# Mutations at the interface of an antibody Fv with a histidine kinase

The starting design was an antibody Fv set against a histidine kinase from Pseudomonadota, possibly a single domain of that protein. All structures and binding effects here were computed, not measured, and may be mistaken.

Target sequence: MNSMHSEVIEQASEAVLFADANEIIKIWNKKAELVFGYTSEEAIGRPLAIIIPDRFLSRHQDGYKGVMKTGVTAYDDEVLSVPAKRNDGSTISIEFSVSIIREKGEILGVLAIIRDTTGKWHKTKKT

Starting design: VH: QVQLVQSGAEVKKPGASVKVSCETSGYDSLLDTSSWVRQAPGHGLEWMGWIQVFSGKTNYAQKLQGRVTMTTDTSTSTAYMELRSLRSDDTAVYYCARANILTQELKYWGQGTLVTVSS VL: DIQMTQSPSSVSASVGDRVTITCRASQGVGRYLAWFQHKPGKAPKLLIYAASYLQSGVPSRFSGSGSGTDFTLTISSLQPEDFATYYCQQYGSLPWTFGQGTRLEIK

Modelled complex:
């Protein structure tokens, strides 16, 4: 990937992350640093578990393994909403979409495009 | 053990509403979608819609749009489906079913709730 | 809406027979295809997901194949507990839809 492609991802207006088939973070752009609180240096090489609340680790790992096994995930125009955790341990709400990234038919991992919806989530819970 | 327990059978008159509950135990369902599927006598299975348990975001089958509301109560691990303006052809067994939000196959099912709509 | 058409509508078979049920989607659904077994008075049971993957706890005599529009469920050697109605279901495009069902009966 040339330096222009790297800058486009780095400066994208939404958070972008990529995790490999073993759930290891390989891409973590500037907006992801702001949403989750980890710098790219802190996040790259770490398991995706660092942004998953402990309560949900098992369920998330089941889903991720299922996607890696089959190459089938839900992204038929629907944006998915889940809780996530920041580096300070606080819980946030995110919306995200996923793409399975392949090279020569082999699954390399999952690309996620993420928006922080914590403010919206708190407002809807007050009703 | 994973268990989905639905509310009991109901008898309703045309024009009324029904609200069916589905309580989950044995695992944390917050990262699930909850689908509702019904089967009328002599017919096959019909998908009614789903709700993302965490966000409350829904998608309803078009033929039921405007008559159905799906909700969740995360404090009790319970999903609800309300069907309004009931007709005789809404007589069916109503099932809740759960899927991991990432993979979406309907893995866990409730025991079913018979709703009978008759004059 | 994607319509799912199963064939045959019913089949009469004996224990030990090989049974094949087909499912055709009106539009391509990739590998977003599941098979369910449904017995009277019971909830539907997931057999196959992602077209060809066997659900945990389901006997290996069940297998699924296909992608796109044409799918097949095979029971390699029919057992007494396999007499039921079978449904395919696409989950690649909302609204999700089921086939009309195939009833498998004792000959």

Residues are numbered sequentially along each chain. Binder residues are labelled HC (heavy chain) or LC (light chain), and unlabelled residues belong to the target.

The Fv lay across a helical stretch from Arg55 to Thr70, the following loop, and the strand from Leu80 to Pro83. CDR-H1 covered Arg55, Phe56 and Arg59, while CDR-H2 met the strand and Trp121. CDR-H3 reached between helix and strand, and the light chain rested on Lys69, Thr70, Val72 and Thr73. Each candidate was made from the working design, the best so far, and compared with it.

## The heavy-chain loops on the strand and helix

The first candidate carried HC Phe54→Trp in CDR-H2, where phenylalanine lay against Ser81, Val82, Pro83, Ser93 and Trp121. It gave a predicted gain and became the working design. Tryptophan kept those neighbours and added a hydrogen bond to Ser93. An indole probably suited this partly polar patch because it offers both a broad face and an NH donor.

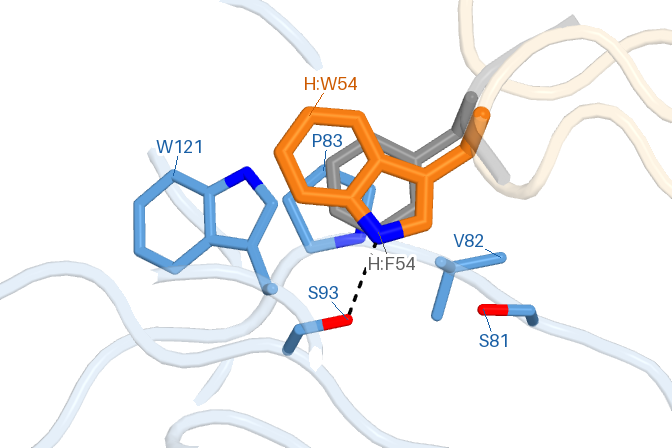
HC Phe54→Trp beside Ser81, Pro83, Ser93 and Trp121, with the old side chain in gray, the new one in orange and target residues in blue. These views use one predicted model apiece and draw its polar contacts as dashes; the text goes by what most predictions agree on, which may be fewer bonds.

HC Leu102→Phe altered a CDR-H3 residue that touched Gly63 and Phe96 and made backbone hydrogen bonds with Thr73 and Ala74. The result was a predicted loss, and leucine stayed. Phenylalanine preserved these interactions and also reached His60, while HC Lys57 gained a salt bridge with Glu95. The contacts did not explain the loss, although a rigid ring may fit poorly between helix and strand.

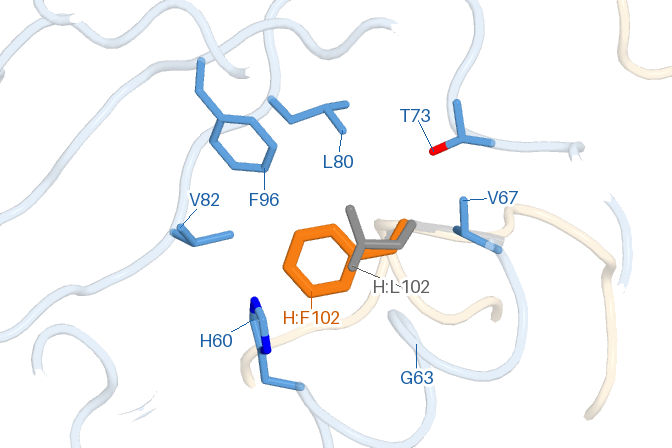
HC Leu102→Phe among His60, Gly63, Leu80 and Phe96.

In CDR-H1, HC Asp28→Val replaced a residue that leaned on Arg55 and Phe56 and formed a salt bridge with the arginine. Predicted binding was essentially unchanged, so the mutation was not adopted. Valine touched only Phe56. Either the salt bridge contributed little, or nonpolar contact with the ring made up for it.

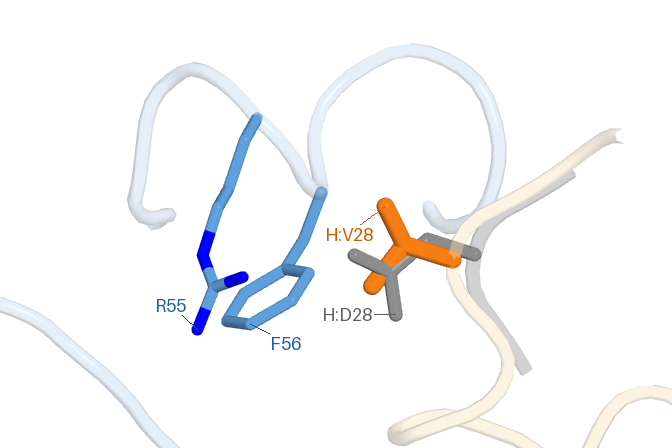
HC Asp28→Val next to Arg55 and Phe56.

The neighbouring mutation, HC Tyr27→Asp, removed a ring that rested against Arg59. This too was predicted to be neutral, and tyrosine was retained. Aspartate found no stable partner despite the nearby positive charge, while the HC Trp54 backbone gained a hydrogen bond to Trp121. The tyrosine contact appeared dispensable.

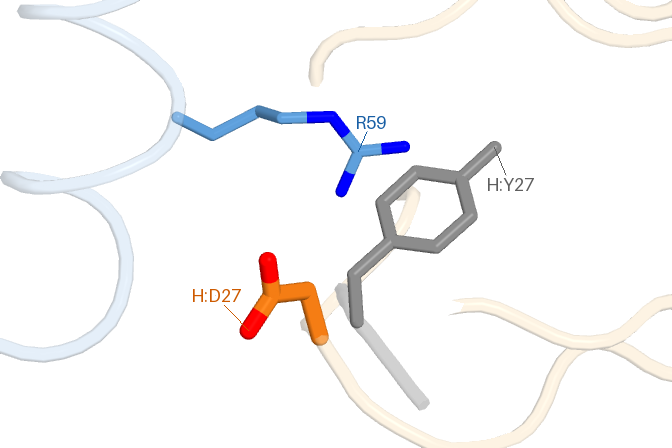
HC Tyr27→Asp near Arg59.

HC Asp32→Arg reversed the charge of a CDR-H1 residue that formed a salt bridge with Arg59. A large predicted loss followed, and the candidate was dropped. The new arginine lay against Arg59, placing like charges together. HC Ser29 now touched Arg59, but HC Leu31 no longer did, and HC Asp28 lost its hold on Arg55 and Phe56. Repulsion and added bulk probably disturbed the whole loop.

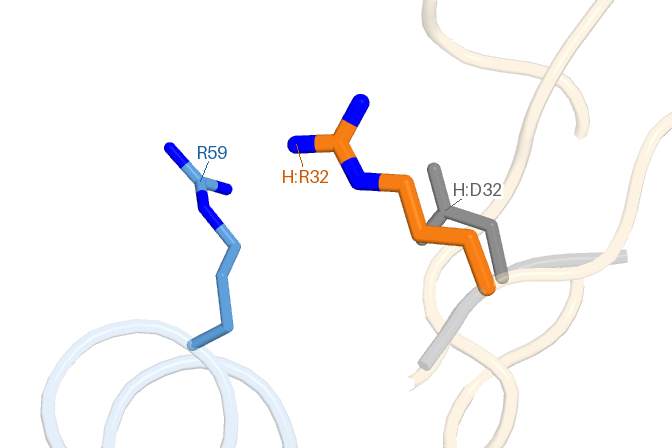
HC Asp32→Arg with Arg59.

HC Asp32→Glu lengthened the same salt-bridging side chain while keeping its charge. The prediction showed no appreciable change, and aspartate remained. Glutamate made no lasting contact with the target. The bridge itself therefore seemed expendable, suggesting that arginine had done its harm mainly through what it introduced.

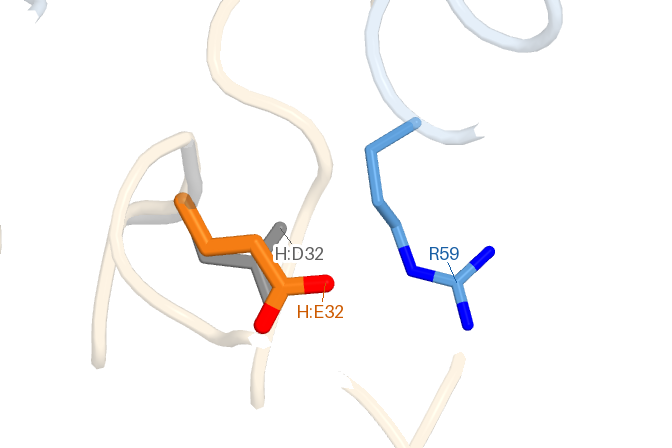
HC Asp32→Glu with Arg59.

HC Leu31→Tyr changed the CDR-H1 residue that spanned Phe56, Arg59 and His60 on the helix and Val82 and Pro83 on the strand. This brought a predicted gain and was carried forward. Tyrosine kept all these contacts and hydrogen-bonded to the Pro83 backbone, and HC Leu30 now reached Pro83 as well. The ring probably filled the space between helix and strand while its hydroxyl satisfied a backbone carbonyl.

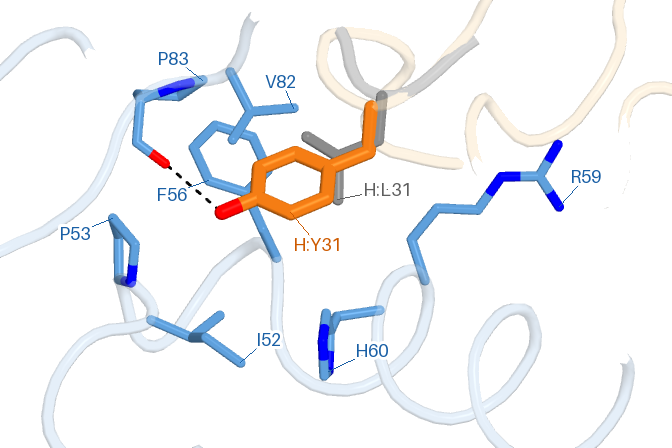
HC Leu31→Tyr among Phe56, Arg59, His60, Val82 and Pro83.

## CDR-H3 and the light chain along the target loop

The next candidate combined HC Leu102→Ile + LC Tyr32→Phe. The leucine touched Gly63 and Phe96 and bonded through its backbone to Thr73 and Ala74. The CDR-L1 tyrosine lay on Val72, Thr73 and Tyr75 and hydrogen-bonded to the Thr73 backbone. Together the mutations caused a large predicted loss, and neither was kept. Isoleucine lost Gly63, phenylalanine lost Tyr75, and neither bonded to Thr73. Branching close to the backbone and removal of the hydroxyl may each have loosened the grip on this loop, but their effects could not be separated.

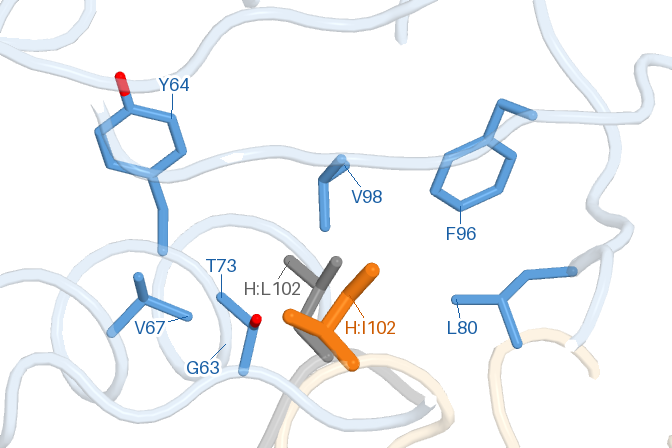
HC Leu102→Ile among Gly63, Thr73, Leu80 and Phe96.

LC Ser93→Val affected a CDR-L3 residue that only grazed Tyr75. With neither gain nor loss predicted, the working design stood. Valine made no persistent target contact, and HC Leu102 lost touch with Phe96. The position was probably too peripheral for a nonpolar side chain to help.

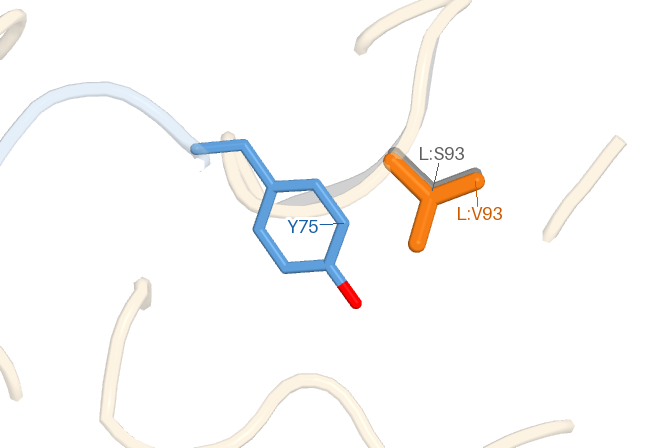
LC Ser93→Val near Tyr75.

## The heavy chain around Phe56, Gly63 and Pro83

In HC Leu30→Phe + HC Asn100→His, the leucine had touched Phe56 and Pro83, and the CDR-H3 asparagine had lain against Arg59 and hydrogen-bonded to its backbone. The pair produced a predicted gain and entered the working design. Phenylalanine kept the same partners, while histidine preserved the Arg59 interactions and extended to Gly63. The gain came even though HC Tyr31 left Arg59, HC Leu102 was out of contact with Phe96, and HC Lys107 sat near the like charge of Arg59. Either ring may have improved surface coverage, but neither was introduced alone.

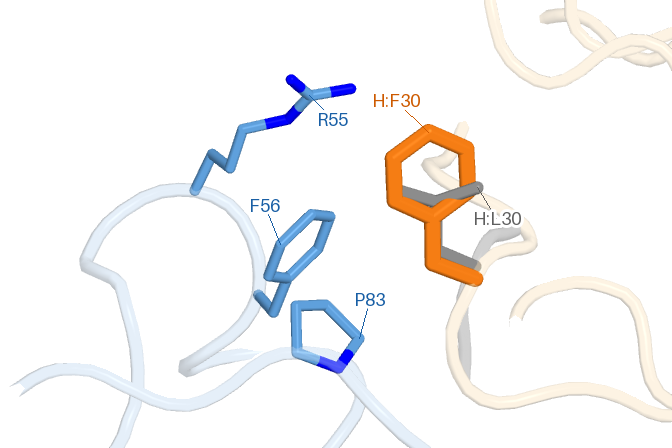
HC Leu30→Phe beside Arg55, Phe56 and Pro83.

HC Trp54→Leu removed the indole that covered Ser81, Val82, Pro83, Ser93 and Trp121 and hydrogen-bonded to Ser93. The predicted loss was large, so tryptophan stayed. Leucine touched only Phe56 and Pro83, and the backbone bond to Trp121 disappeared. CDR-H1 contacts shifted too, with HC Asp28 leaving Arg55 and Phe56 for Arg59, and HC Phe30 leaving Pro83. Leucine seemed too small to span a patch that both aromatic residues had covered.

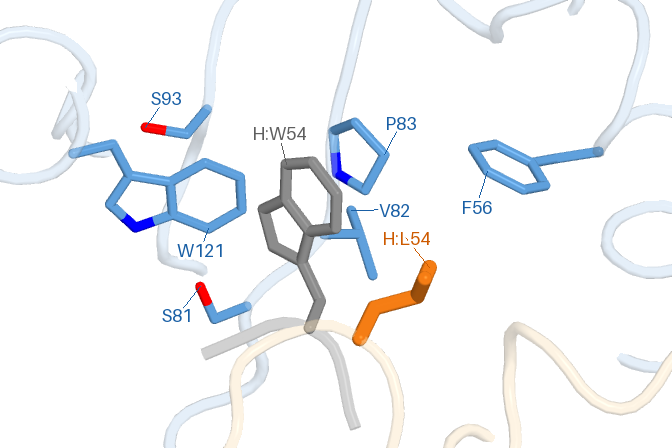
HC Trp54→Leu with Phe56, Ser81, Pro83, Ser93 and Trp121.

## Heavy- and light-chain contacts across the helix and loop

HC Thr103→Ser + LC Gly92→Ser changed a CDR-H3 threonine seated on Gly63 and Gly66 and a CDR-L3 glycine whose backbone hydrogen-bonded to Tyr75. Predicted binding held level, and both original residues were kept. HC Ser103 merely brushed Gly63, Val67 and Val72, LC Ser92 still bonded to Tyr75, and HC Tyr31 reached Ile52. Both mutations may have been tolerated, or their effects may have cancelled.

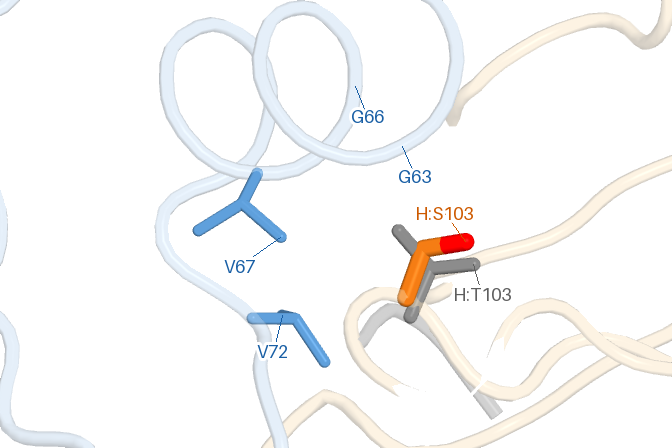
HC Thr103→Ser near Gly63, Gly66, Val67 and Val72.

Another candidate paired HC Tyr31→Leu + LC Val29→Ile. The tyrosine contacted Phe56, His60, Val82 and Pro83 and bonded to the Pro83 backbone, whereas the CDR-L1 valine had no regular target partner. A predicted loss left the working design as it was. Leucine kept the tyrosine's neighbours and regained Arg59 but could not form the hydrogen bond. Isoleucine made no stable contact, and LC Gly92 lost its bond to Tyr75. The earlier gain from tyrosine alone pointed to HC position 31 as the likely cause, though the light-chain mutation may have contributed.

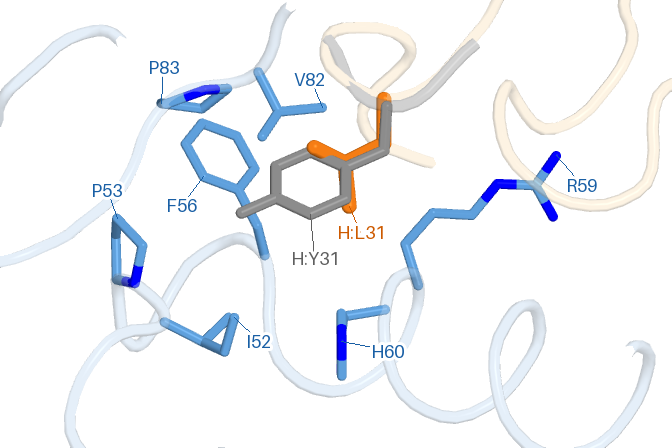
HC Tyr31→Leu among Phe56, Arg59, His60, Val82 and Pro83.

LC Tyr53→Leu replaced a CDR-L2 residue that lay over Lys69 and Thr70 and hydrogen-bonded to the Lys69 backbone. The mutation was set aside after a predicted loss. Leucine touched Lys69 alone, without the hydrogen bond, and LC Arg31 lost contact with Val72. The end of this helix probably favored tyrosine for its reach and its hydroxyl.

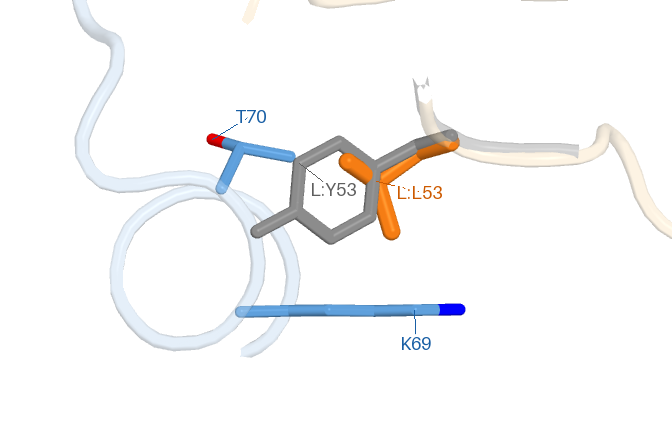
LC Tyr53→Leu beside Lys69 and Thr70.

HC Phe30→Asp put a charge in place of the ring adjoining Phe56 and Pro83. This yielded a predicted loss, and phenylalanine was retained. Aspartate still touched both residues and added a salt bridge with Arg55. The bridge apparently did not repay the cost of placing a carboxylate against nonpolar rings.

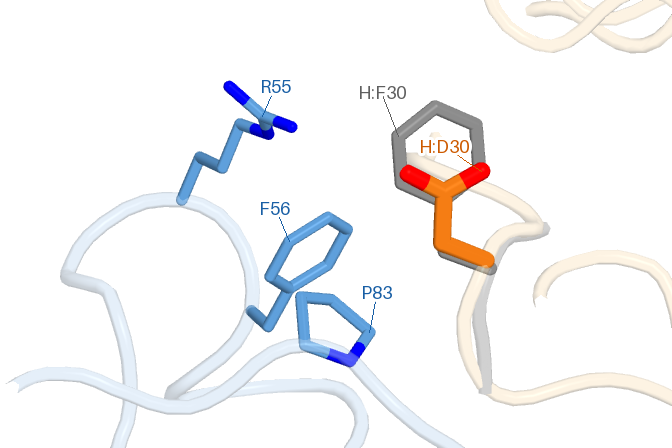
HC Phe30→Asp beside Arg55, Phe56 and Pro83.

## The final interface

The best design overall carried HC Leu30→Phe + HC Leu31→Tyr + HC Phe54→Trp + HC Asn100→His, with the light chain unchanged. It showed a large predicted gain over the start, and its interface was modelled with confidence.

Final design: VH: QVQLVQSGAEVKKPGASVKVSCETSGYDSFYDTSSWVRQAPGHGLEWMGWIQVWSGKTNYAQKLQGRVTMTTDTSTSTAYMELRSLRSDDTAVYYCARAHILTQELKYWGQGTLVTVSS VL: DIQMTQSPSSVSASVGDRVTITCRASQGVGRYLAWFQHKPGKAPKLLIYAASYLQSGVPSRFSGSGSGTDFTLTISSLQPEDFATYYCQQYGSLPWTFGQGTRLEIK

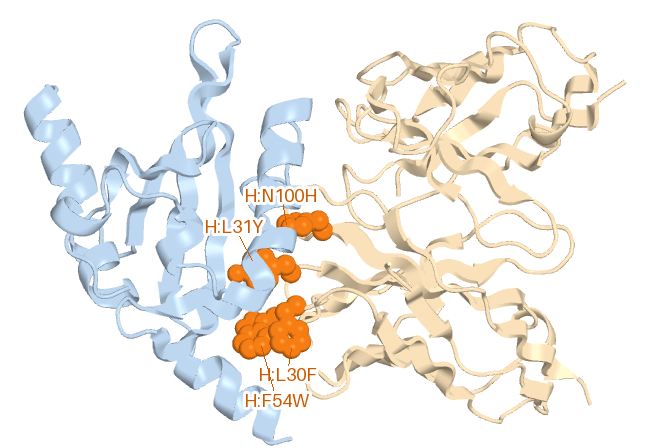
The whole final complex, with the target in pale blue, the binder in pale orange and side chains that differ from the start as orange spheres.

The predictions favored aromatic side chains around Phe56 and Pro83, especially those able to donate a hydrogen bond. The clearest cases were HC Trp54, reaching Ser93 and Trp121, and HC Tyr31, bonding to the Pro83 backbone. HC Phe30 and HC His100 were favored as a pair. At the far end of the helix, LC Tyr53 was preferred to leucine. The Thr73–Ala74 backbone appeared best held by HC Leu102 and LC Tyr32, although the tyrosine was never varied alone.

Salt bridges to Arg55 and Arg59 seemed to matter less, since either could be given up without a predicted loss, and HC Tyr27 and LC Ser93 also tolerated replacement. The predictions argued against arginine at HC position 32 beside Arg59, aspartate at HC position 30, a smaller aliphatic residue at HC position 54, and phenylalanine in place of HC Leu102.